The surface covered by this nanobody lay mainly across strands and adjoining loops of the SH2 domain of human Src-like-adapter, where aromatic and aliphatic side chains sat among polar and positively charged ones. All structures and mutational effects described here came from computation, and none was measured in an experiment.

Target sequence: WLFEGLGRDKAEELLQLPDTKVGSFMIRESETKKGFYSLSVRHRQVKHYRIFRLPNNWYYISPRLTFQCLEDLVNHYSEVADGLCCVLTTPC

Starting nanobody: EVQLLESGGGEVQPGGSLRLSCAASGFDDRDFVMSWYRQAPGKQREWVSYILASGGAAYAESVKGRFTISRDNAKNTLYLQMSSLRAEDTAVYYCAKKVEYRDPRGDWKEKLVWGQGTLVTVKP

Predicted complex (target, then binder):
Amino acid sequence: WLFEGLGRDKAEELLQLPDTKVGSFMIRESETKKGFYSLSVRHRQVKHYRIFRLPNNWYYISPRLTFQCLEDLVNHYSEVADGLCCVLTTPC
Amino acid sequence: EVQLLESGGGEVQPGGSLRLSCAASGFDDRDFVMSWYRQAPGKQREWVSYILASGGAAYAESVKGRFTISRDNAKNTLYLQMSSLRAEDTAVYYCAKKVEYRDPRGDWKEKLVWGQGTLVTVKP
Repeated sequence: WLFEGLGRDKAEELLQLPDTKVGSFMIRESETKKGFYSLSVRHRQVKHYRIFRLPNNWYYISPRLTFQCLEDLVNHYSEVADGLCCVLTTPC
Repeated sequence: EVQLLESGGGEVQPGGSLRLSCAASGFDDRDFVMSWYRQAPGKQREWVSYILASGGAAYAESVKGRFTISRDNAKNTLYLQMSSLRAEDTAVYYCAKKVEYRDPRGDWKEKLVWGQGTLVTVKP
């Protein structure tokens, strides 16, 4: 589910293909700022969430809930939406 | 607009203690991260500690066990309790708040808003 160098427009194109379903998602690493990530999720439309970093290299979308690695973030949001537009279902 | 004002710096002998305060104003009622950073003469500013709105805290390895970050939401104040101070802790200490925003292109960006700093000197 991790894509390097994939822009927002291409992510929207891929997540809107006819075979994609609700909760189809990807994590994108910025081409220009290495170590900076975004989550793109298909619901009725594609939503994009910035994944922020903490100085100790933990991750969060909302600072109420932080994760040591991207895998833990994906696992959490695959179980509960917890403020996202929907749960994560299928890696794109 | 967010404004941060540090206080509590001063001179202290090795092994001593100080408590820094950061008065914050102009921020929204939202989940946010507050942090302490420091800058020793001739060095880059380095992260010291952060605290989440939930109260969860983390520390740089160099200060773990000696420094404690806390916040008082009723007073909008961030604290850093420093103990067992060493000469290498001499620095200007800054509090910081992360501000997330959308730029004119619609992309999420972030920046740190800084206070003016307060000097801590640990005399040899």

Residues were numbered sequentially along each chain, not by an antibody scheme. Each mutant was built on the best sequence so far, called the working design, and compared with it. The starting nanobody, which held that role first, could not be placed reliably on the target.

The first mutant, Y50V in CDR2 with E100I in CDR3, scored below the start. It exchanged an aromatic ring and an acid for branched hydrophobic side chains, but neither design had a dependable pose from which to explain the drop.

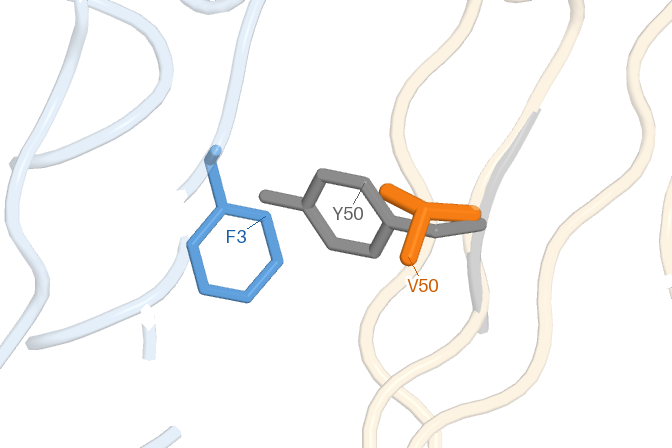
Y50V near target Phe3, with the old binder laid onto the new pose, the old side chain gray, the new one orange and the target blue. These views use one predicted model apiece and draw its polar contacts as dashes; a bond that most other predictions lack is treated as absent in the text.

E100L with K109Q, both in CDR3, scored about level with the start and was not kept. Removing these opposite charges left the binding geometry unresolved.

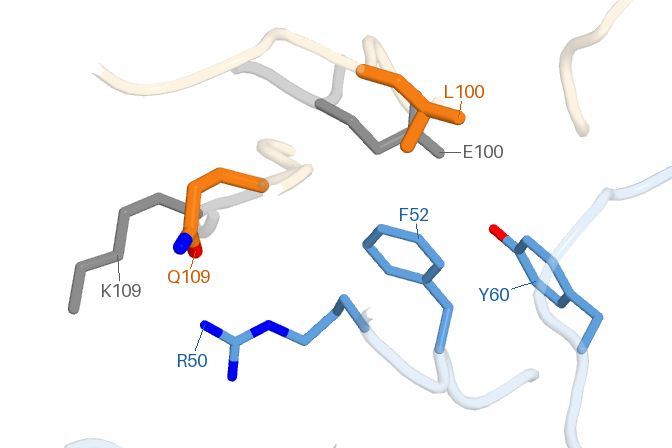
E100L and K109Q with target Arg50, Phe52 and Tyr60.

The combination of V33I, A53L, K98L and E100L was expected to enhance affinity and became the working design. A credible pose emerged, with Ile33 in CDR1 against target Tyr60 and Pro63, and binder Leu100 against target Phe52 and Pro63. Leu98 in CDR3 only grazed target Tyr60, and Leu53 in CDR2 had no consistent partner. Hydrophobic side chains plausibly suited this patch of rings, although no single mutation could take the credit.

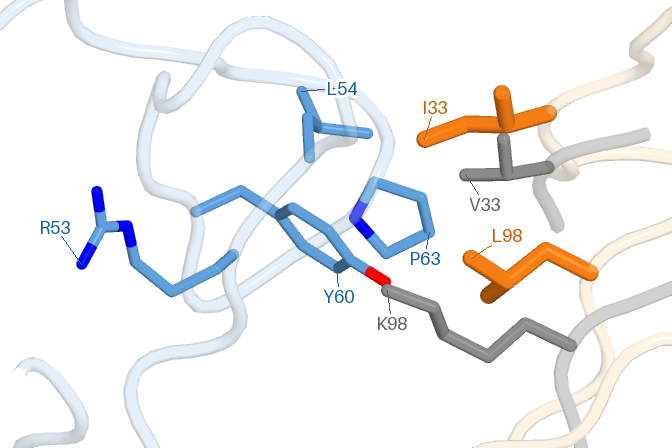
V33I and K98L with target Arg53, Leu54, Tyr60 and Pro63.

K109Q with E110Q scored above the working design and was carried forward. Binder Lys109 had held a positive charge near target Arg50, whereas neutral Gln109 lightly touched that arginine and target Phe52. Binder Gln110, like the glutamate before it, rested on target Phe52 and hydrogen-bonded to target Tyr60, though binder Ile33 lost its contact with that tyrosine. Relief of charge repulsion may have contributed to the gain.

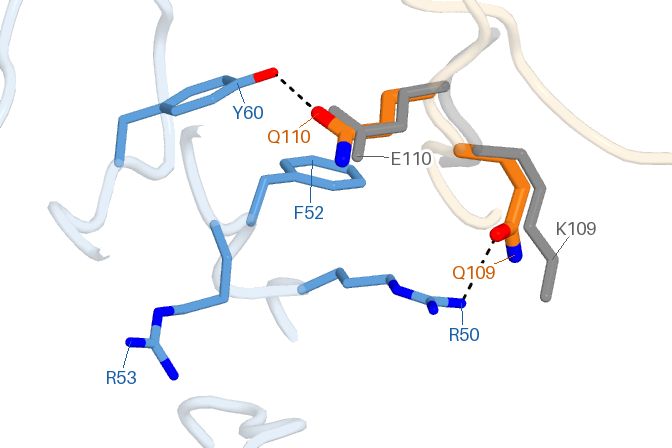
E110Q and K109Q with target Arg50, Phe52, Arg53 and Tyr60.

In CDR1, D29V with F32Y was expected to enhance affinity greatly, and both mutations joined the working design. Neither position touched the target consistently before or after. Elsewhere, binder Leu53 gained contact with target Arg64, and binder Leu52 left target Thr66. An indirect effect on loop shape was possible, but the contacts did not explain so large a gain.

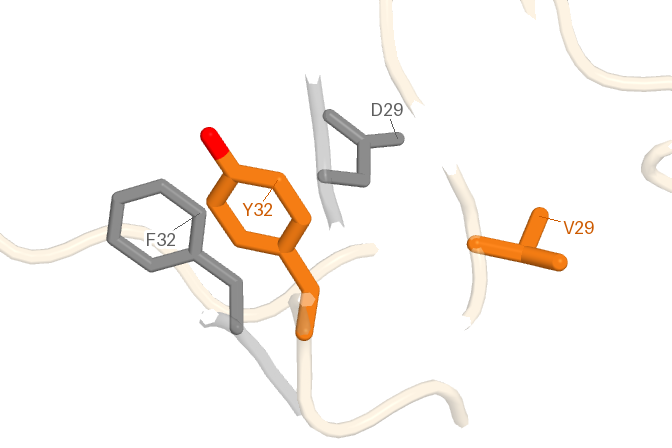
F32Y and D29V, with no target residue near enough to draw.

D107Y with Q110D, in CDR3, left predicted affinity essentially unchanged, so the working design stayed. Binder Tyr107 lay against Arg8 in a target helix, replacing the aspartate's salt bridge. In the working design, Gln110 now also hydrogen-bonded to the backbone of target Arg53. The shorter Asp110 lacked that bond but kept the contacts with target Phe52 and Tyr60, while binder Leu100 drew away from the latter. Either these losses were cheap or the new tyrosine offset them.

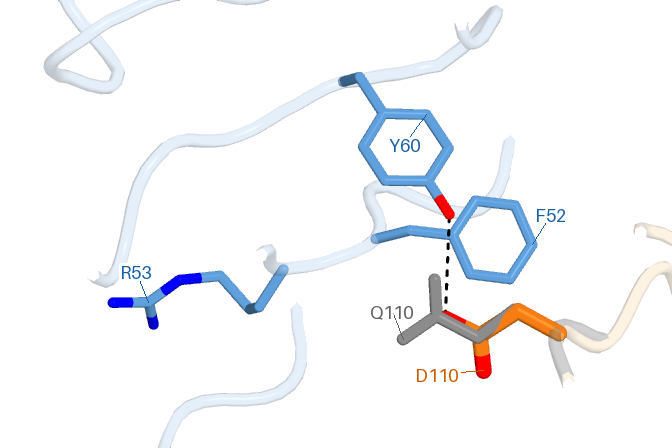
Q110D with target Phe52, Arg53 and Tyr60.

Restoring the starting residues through Q109K and Q110E was expected to reduce affinity. Binder Gln109 had by now formed a hydrogen bond to target Arg50, and lysine replaced it with a close approach of like charges. Binder Glu110 lost the bond to the target Arg53 backbone, perhaps because a carboxylate cannot donate a hydrogen bond as an amide can. Binder Trp108 also came off target Phe52.

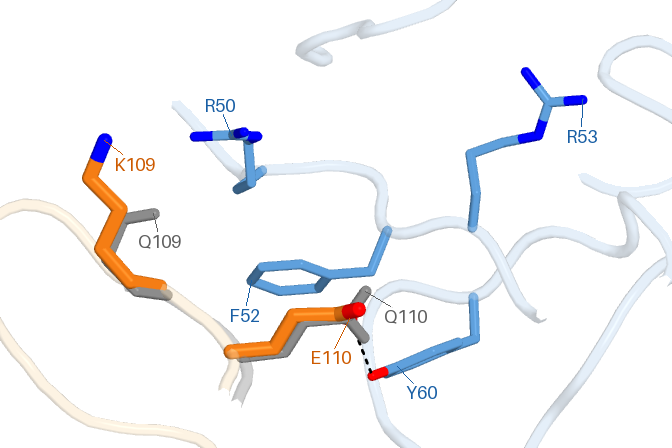
Q110E and Q109K with target Arg50, Phe52, Arg53 and Tyr60.

V29I with Q110E scored slightly below the working design. Binder position 29 still had no steady contact, and Glu110 again lacked the bond to the target Arg53 backbone. Binder Leu100 and Trp108 lost their packing on target Tyr60 and Phe52, respectively. A new salt bridge between binder Asp31 and target Arg64 may have softened these losses.

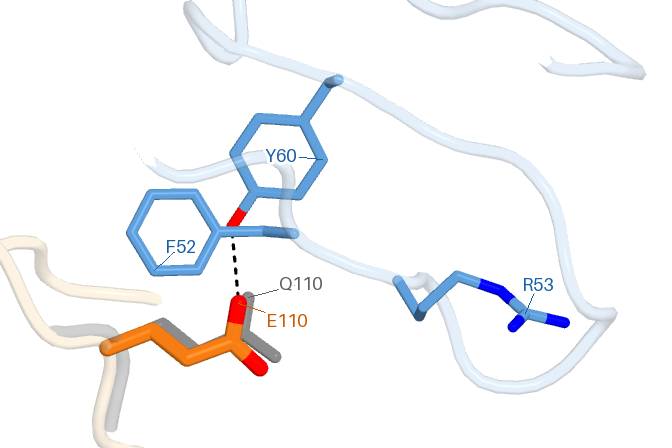
Q110E with target Phe52, Arg53 and Tyr60.

D28T in CDR1 with A57T in CDR2 made no appreciable difference to predicted affinity and was set aside. Neither site engaged the target steadily in either form, which fitted the result. Binder Arg105 moved near the like-charged target Arg8, and binder Leu53 left target Arg64, without an evident net cost.

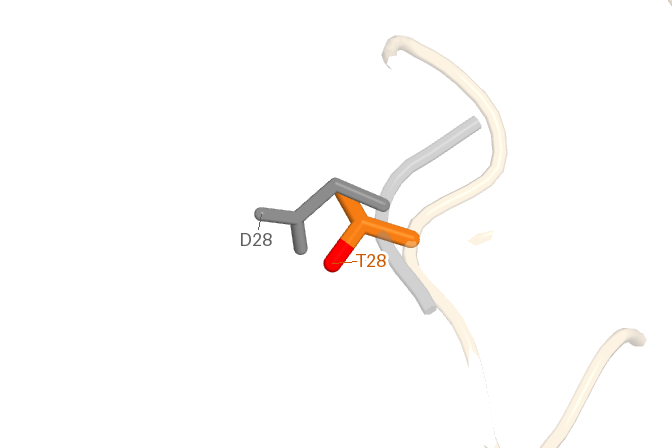
D28T, with no target residue close enough to show.

A mutant carrying Y50T, A58Y, L98H and D107E scored far below the working design and could not be placed with confidence. Binder Tyr50 had covered target Leu54, Pro55 and Asn56, hydrogen-bonding to the asparagine. Binder Ala58 and Leu98 had made only glancing contacts, and Asp107 had paired with target Arg8. Threonine was probably too small to stand in for the ring, but any of the four mutations could have contributed.

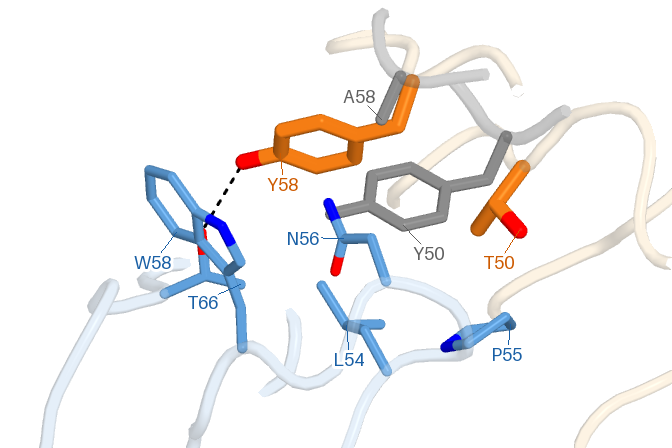
Y50T and A58Y with target Leu54, Pro55, Asn56, Trp58 and Thr66.

L100A with Q110M was expected to reduce affinity sharply, and no reliable pose remained. Binder Leu100 and Gln110 had both engaged target Phe52 and Tyr60. Alanine offered much less hydrophobic surface, and methionine lacked glutamine's hydrogen-bonding amide, so the pair may have weakened packing and polar contacts together.

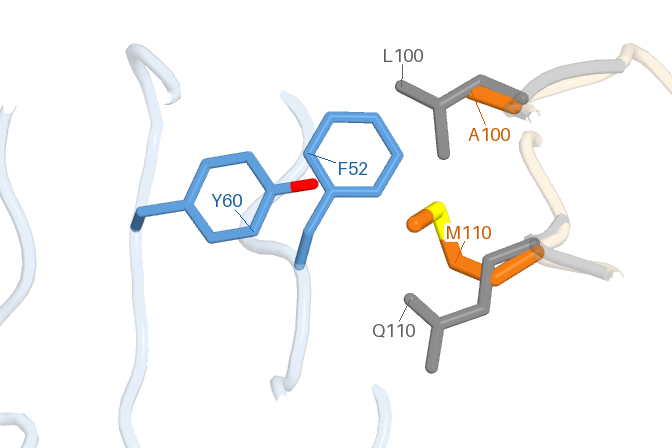
Q110M and L100A with target Phe52 and Tyr60, the old binder laid onto the new pose.

Q109E with Q110E scored below the working design. Binder Glu109 packed against target Arg50 and turned the former hydrogen bond into a salt bridge, and binder Ile33 reached target Leu54. Glu110, however, once more lacked the bond to the target Arg53 backbone. An attractive charge pair was evidently not enough, possibly because adjacent acids were costly to take out of water.

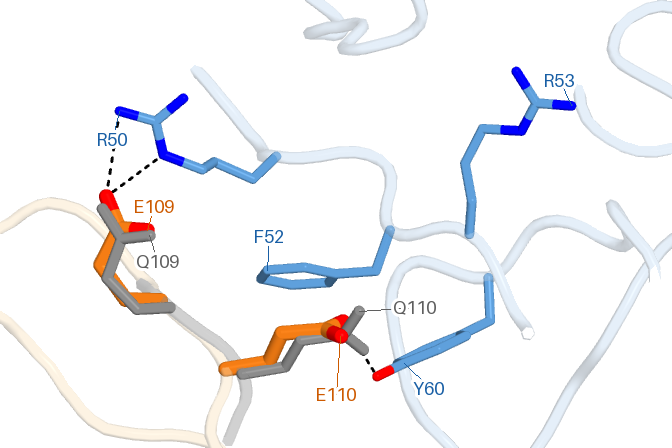
Q110E and Q109E with target Arg50, Phe52, Arg53 and Tyr60.

Together, L53E, L98M, D107M and W108E were expected to reduce affinity greatly. Binder Glu53 gained a salt bridge to target Arg64 but gave up target Pro63, while binder Met98 sat more fully on target Leu54 and Tyr60. Binder Glu108 still touched target Phe52 and added a backbone hydrogen bond with target Arg50, but Met107 lost the salt bridge to target Arg8. That loss, along with putting acids in place of leucine and tryptophan, may have outweighed the new contacts.

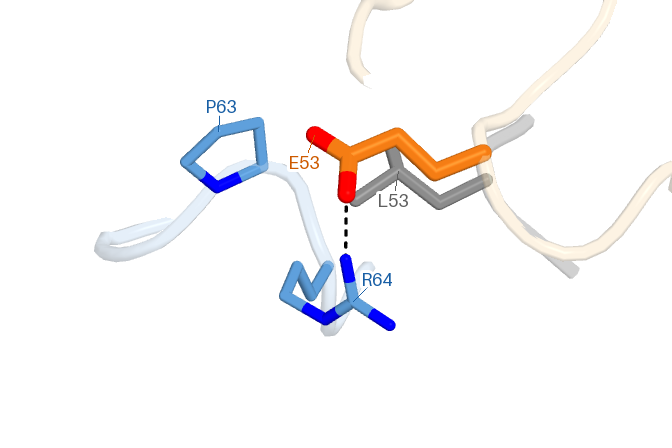
L53E with target Pro63 and Arg64.

L98V with Q109G scored far below the working design. Binder Val98 kept a faint contact with target Tyr60 but no longer reached target Leu54. Binder Gly109 lost the hydrogen bond to target Arg50, and the neighbouring Gln110 lost its bond to the target Arg53 backbone. Glycine may have loosened CDR3, or valine may have supported it less well. New packing by binder Ile33 on target Tyr60 and binder Leu52 on target Thr66 did not compensate.

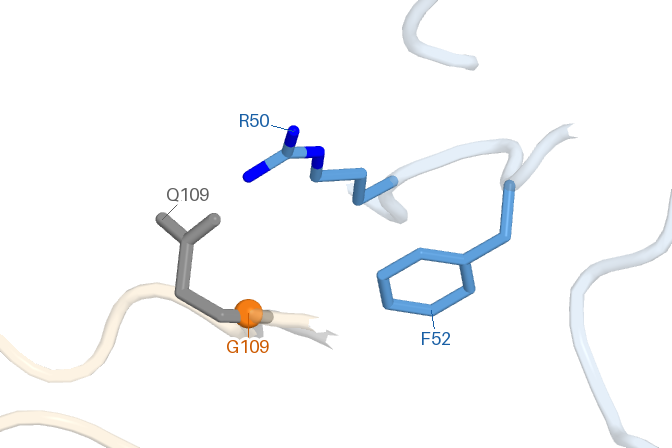
Q109G with target Arg50 and Phe52.

For L53V with Q110I, a large reduction in affinity was expected, and the pose became uncertain. Binder Leu53 had lain against target Pro63 and Arg64, which the shorter valine might have struggled to reach. Isoleucine at binder position 110 could not reproduce glutamine's side-chain hydrogen bonds. The two effects could not be separated.

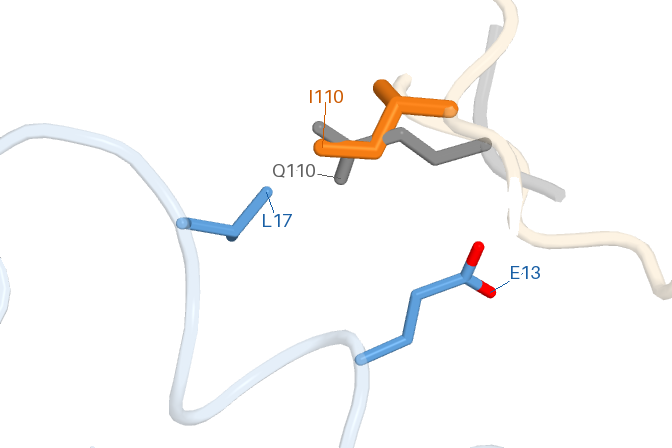
Q110I with target Glu13 and Leu17, the old binder superimposed on the new pose.

Y50E with D107T scored far below the working design and gave no trustworthy pose. The mutations removed the binder's ring from target Leu54, Pro55 and Asn56, and its acid from target Arg8. Since the salt bridge had been lost without net harm in the D107Y mutant, the missing ring was the likelier cause, though this remained an inference.

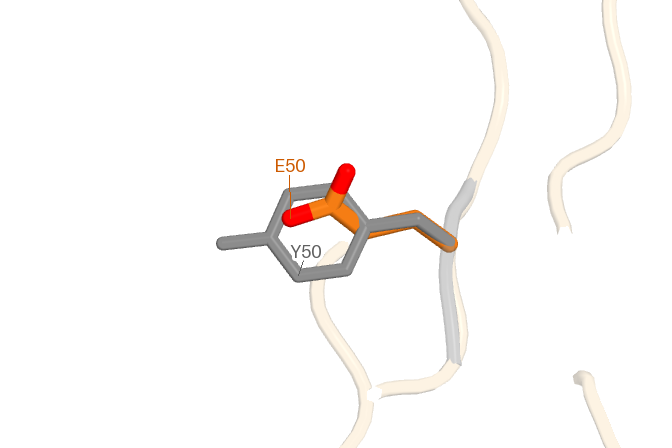
Y50E, with the old binder laid onto the new pose and no target residue near enough to draw.

Y50F with Q109S scored on a par with the working design, which was retained. Binder Phe50 lost the hydrogen bond to target Asn56 but preserved the tyrosine's packing and also touched target Trp58. Binder Ser109 hydrogen-bonded to target Lys33 instead of Arg50. Meanwhile, binder Ile33 met target Leu54, and binder Trp108 left target Phe52. The result suggested that the ring at position 50 mattered more than its hydroxyl.

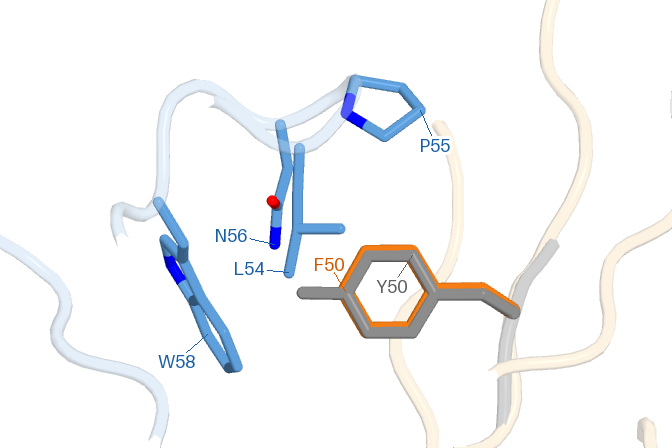
Y50F with target Leu54, Pro55, Asn56 and Trp58.

L100V with Q110Y was expected to reduce affinity substantially, and the binder no longer settled into a convincing pose. Both original side chains had rested on target Phe52. Shortening one while replacing the other's amide with a bulky ring probably spoiled the fit there.

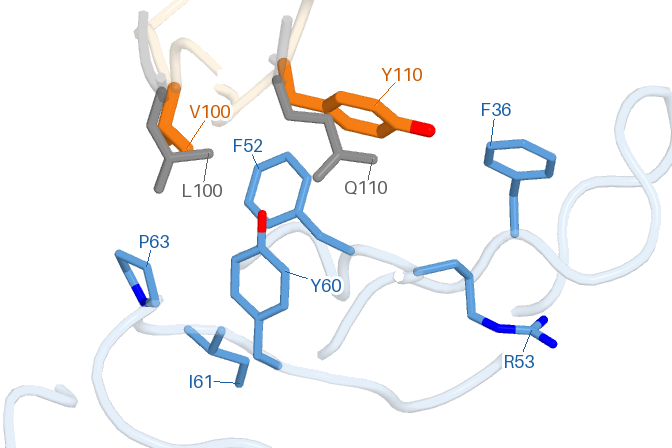
Q110Y and L100V with target Phe36, Phe52, Arg53, Tyr60, Ile61 and Pro63.

L100E with Q109L scored below the working design. Binder Glu100 still lay against target Phe52 and Tyr60 and even hydrogen-bonded to the tyrosine. Binder Leu109, however, lost the bond to target Arg50 and merely brushed target Lys33 and Phe52, and the salt bridge from binder Asp107 to target Arg8 disappeared. These losses, or the cost of partly burying an acid, apparently exceeded the benefit of extra packing by binder Ile33 and Trp108.

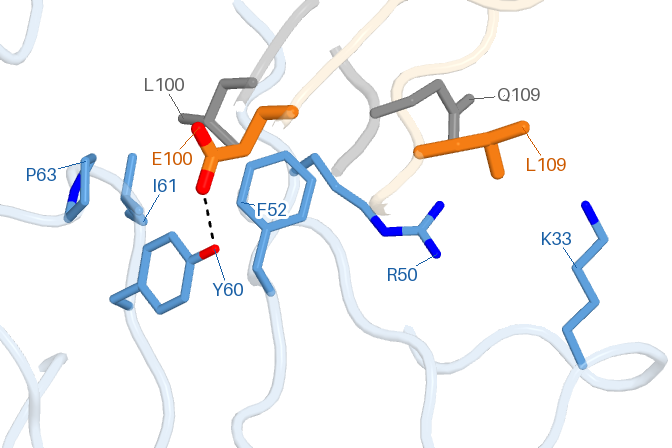
L100E and Q109L with target Lys33, Arg50, Phe52, Tyr60, Ile61 and Pro63.

The best design overall was therefore the fifth mutant, carrying D29V, F32Y, V33I, A53L, K98L, E100L, K109Q and E110Q. It scored far above the start, and its interface was predicted with moderate confidence.

Final nanobody: EVQLLESGGGEVQPGGSLRLSCAASGFDVRDYIMSWYRQAPGKQREWVSYILLSGGAAYAESVKGRFTISRDNAKNTLYLQMSSLRAEDTAVYYCAKLVLYRDPRGDWQQKLVWGQGTLVTVKP

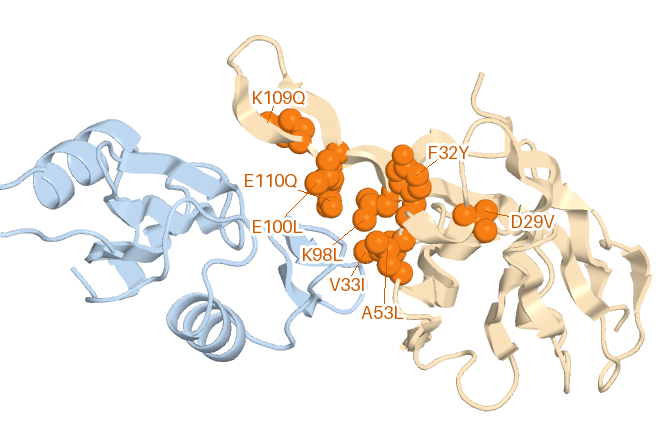
The whole final complex, with the target pale blue, the binder pale orange and side chains that differ from the start as orange spheres.

The predictions favored a binder that covered target Phe52 and Tyr60 with CDR3, using hydrophobic Leu100 and Trp108 together with Gln110, which also hydrogen-bonded to that tyrosine and the target Arg53 backbone. They favored an aromatic ring at binder position 50, alongside framework Trp47, over target Pro55 and Asn56, and the binder's aliphatic Ile33 and Leu53 around target Pro63. A neutral polar side chain suited binder position 109 near target Arg50. Binder Asp107 paired with target Arg8, although tyrosine appeared acceptable there, and binder Val29 and Tyr32 helped as a pair without steady contact.

The changes to avoid, all judged in combination with others, were lysine or glycine at binder position 109, loss of the ring at 50, a smaller residue at 100, and glutamate or a hydrophobic or aromatic residue at 110. Acids in place of the binder's hydrophobic contact residues were also disfavored, even when they brought a new salt bridge or hydrogen bond.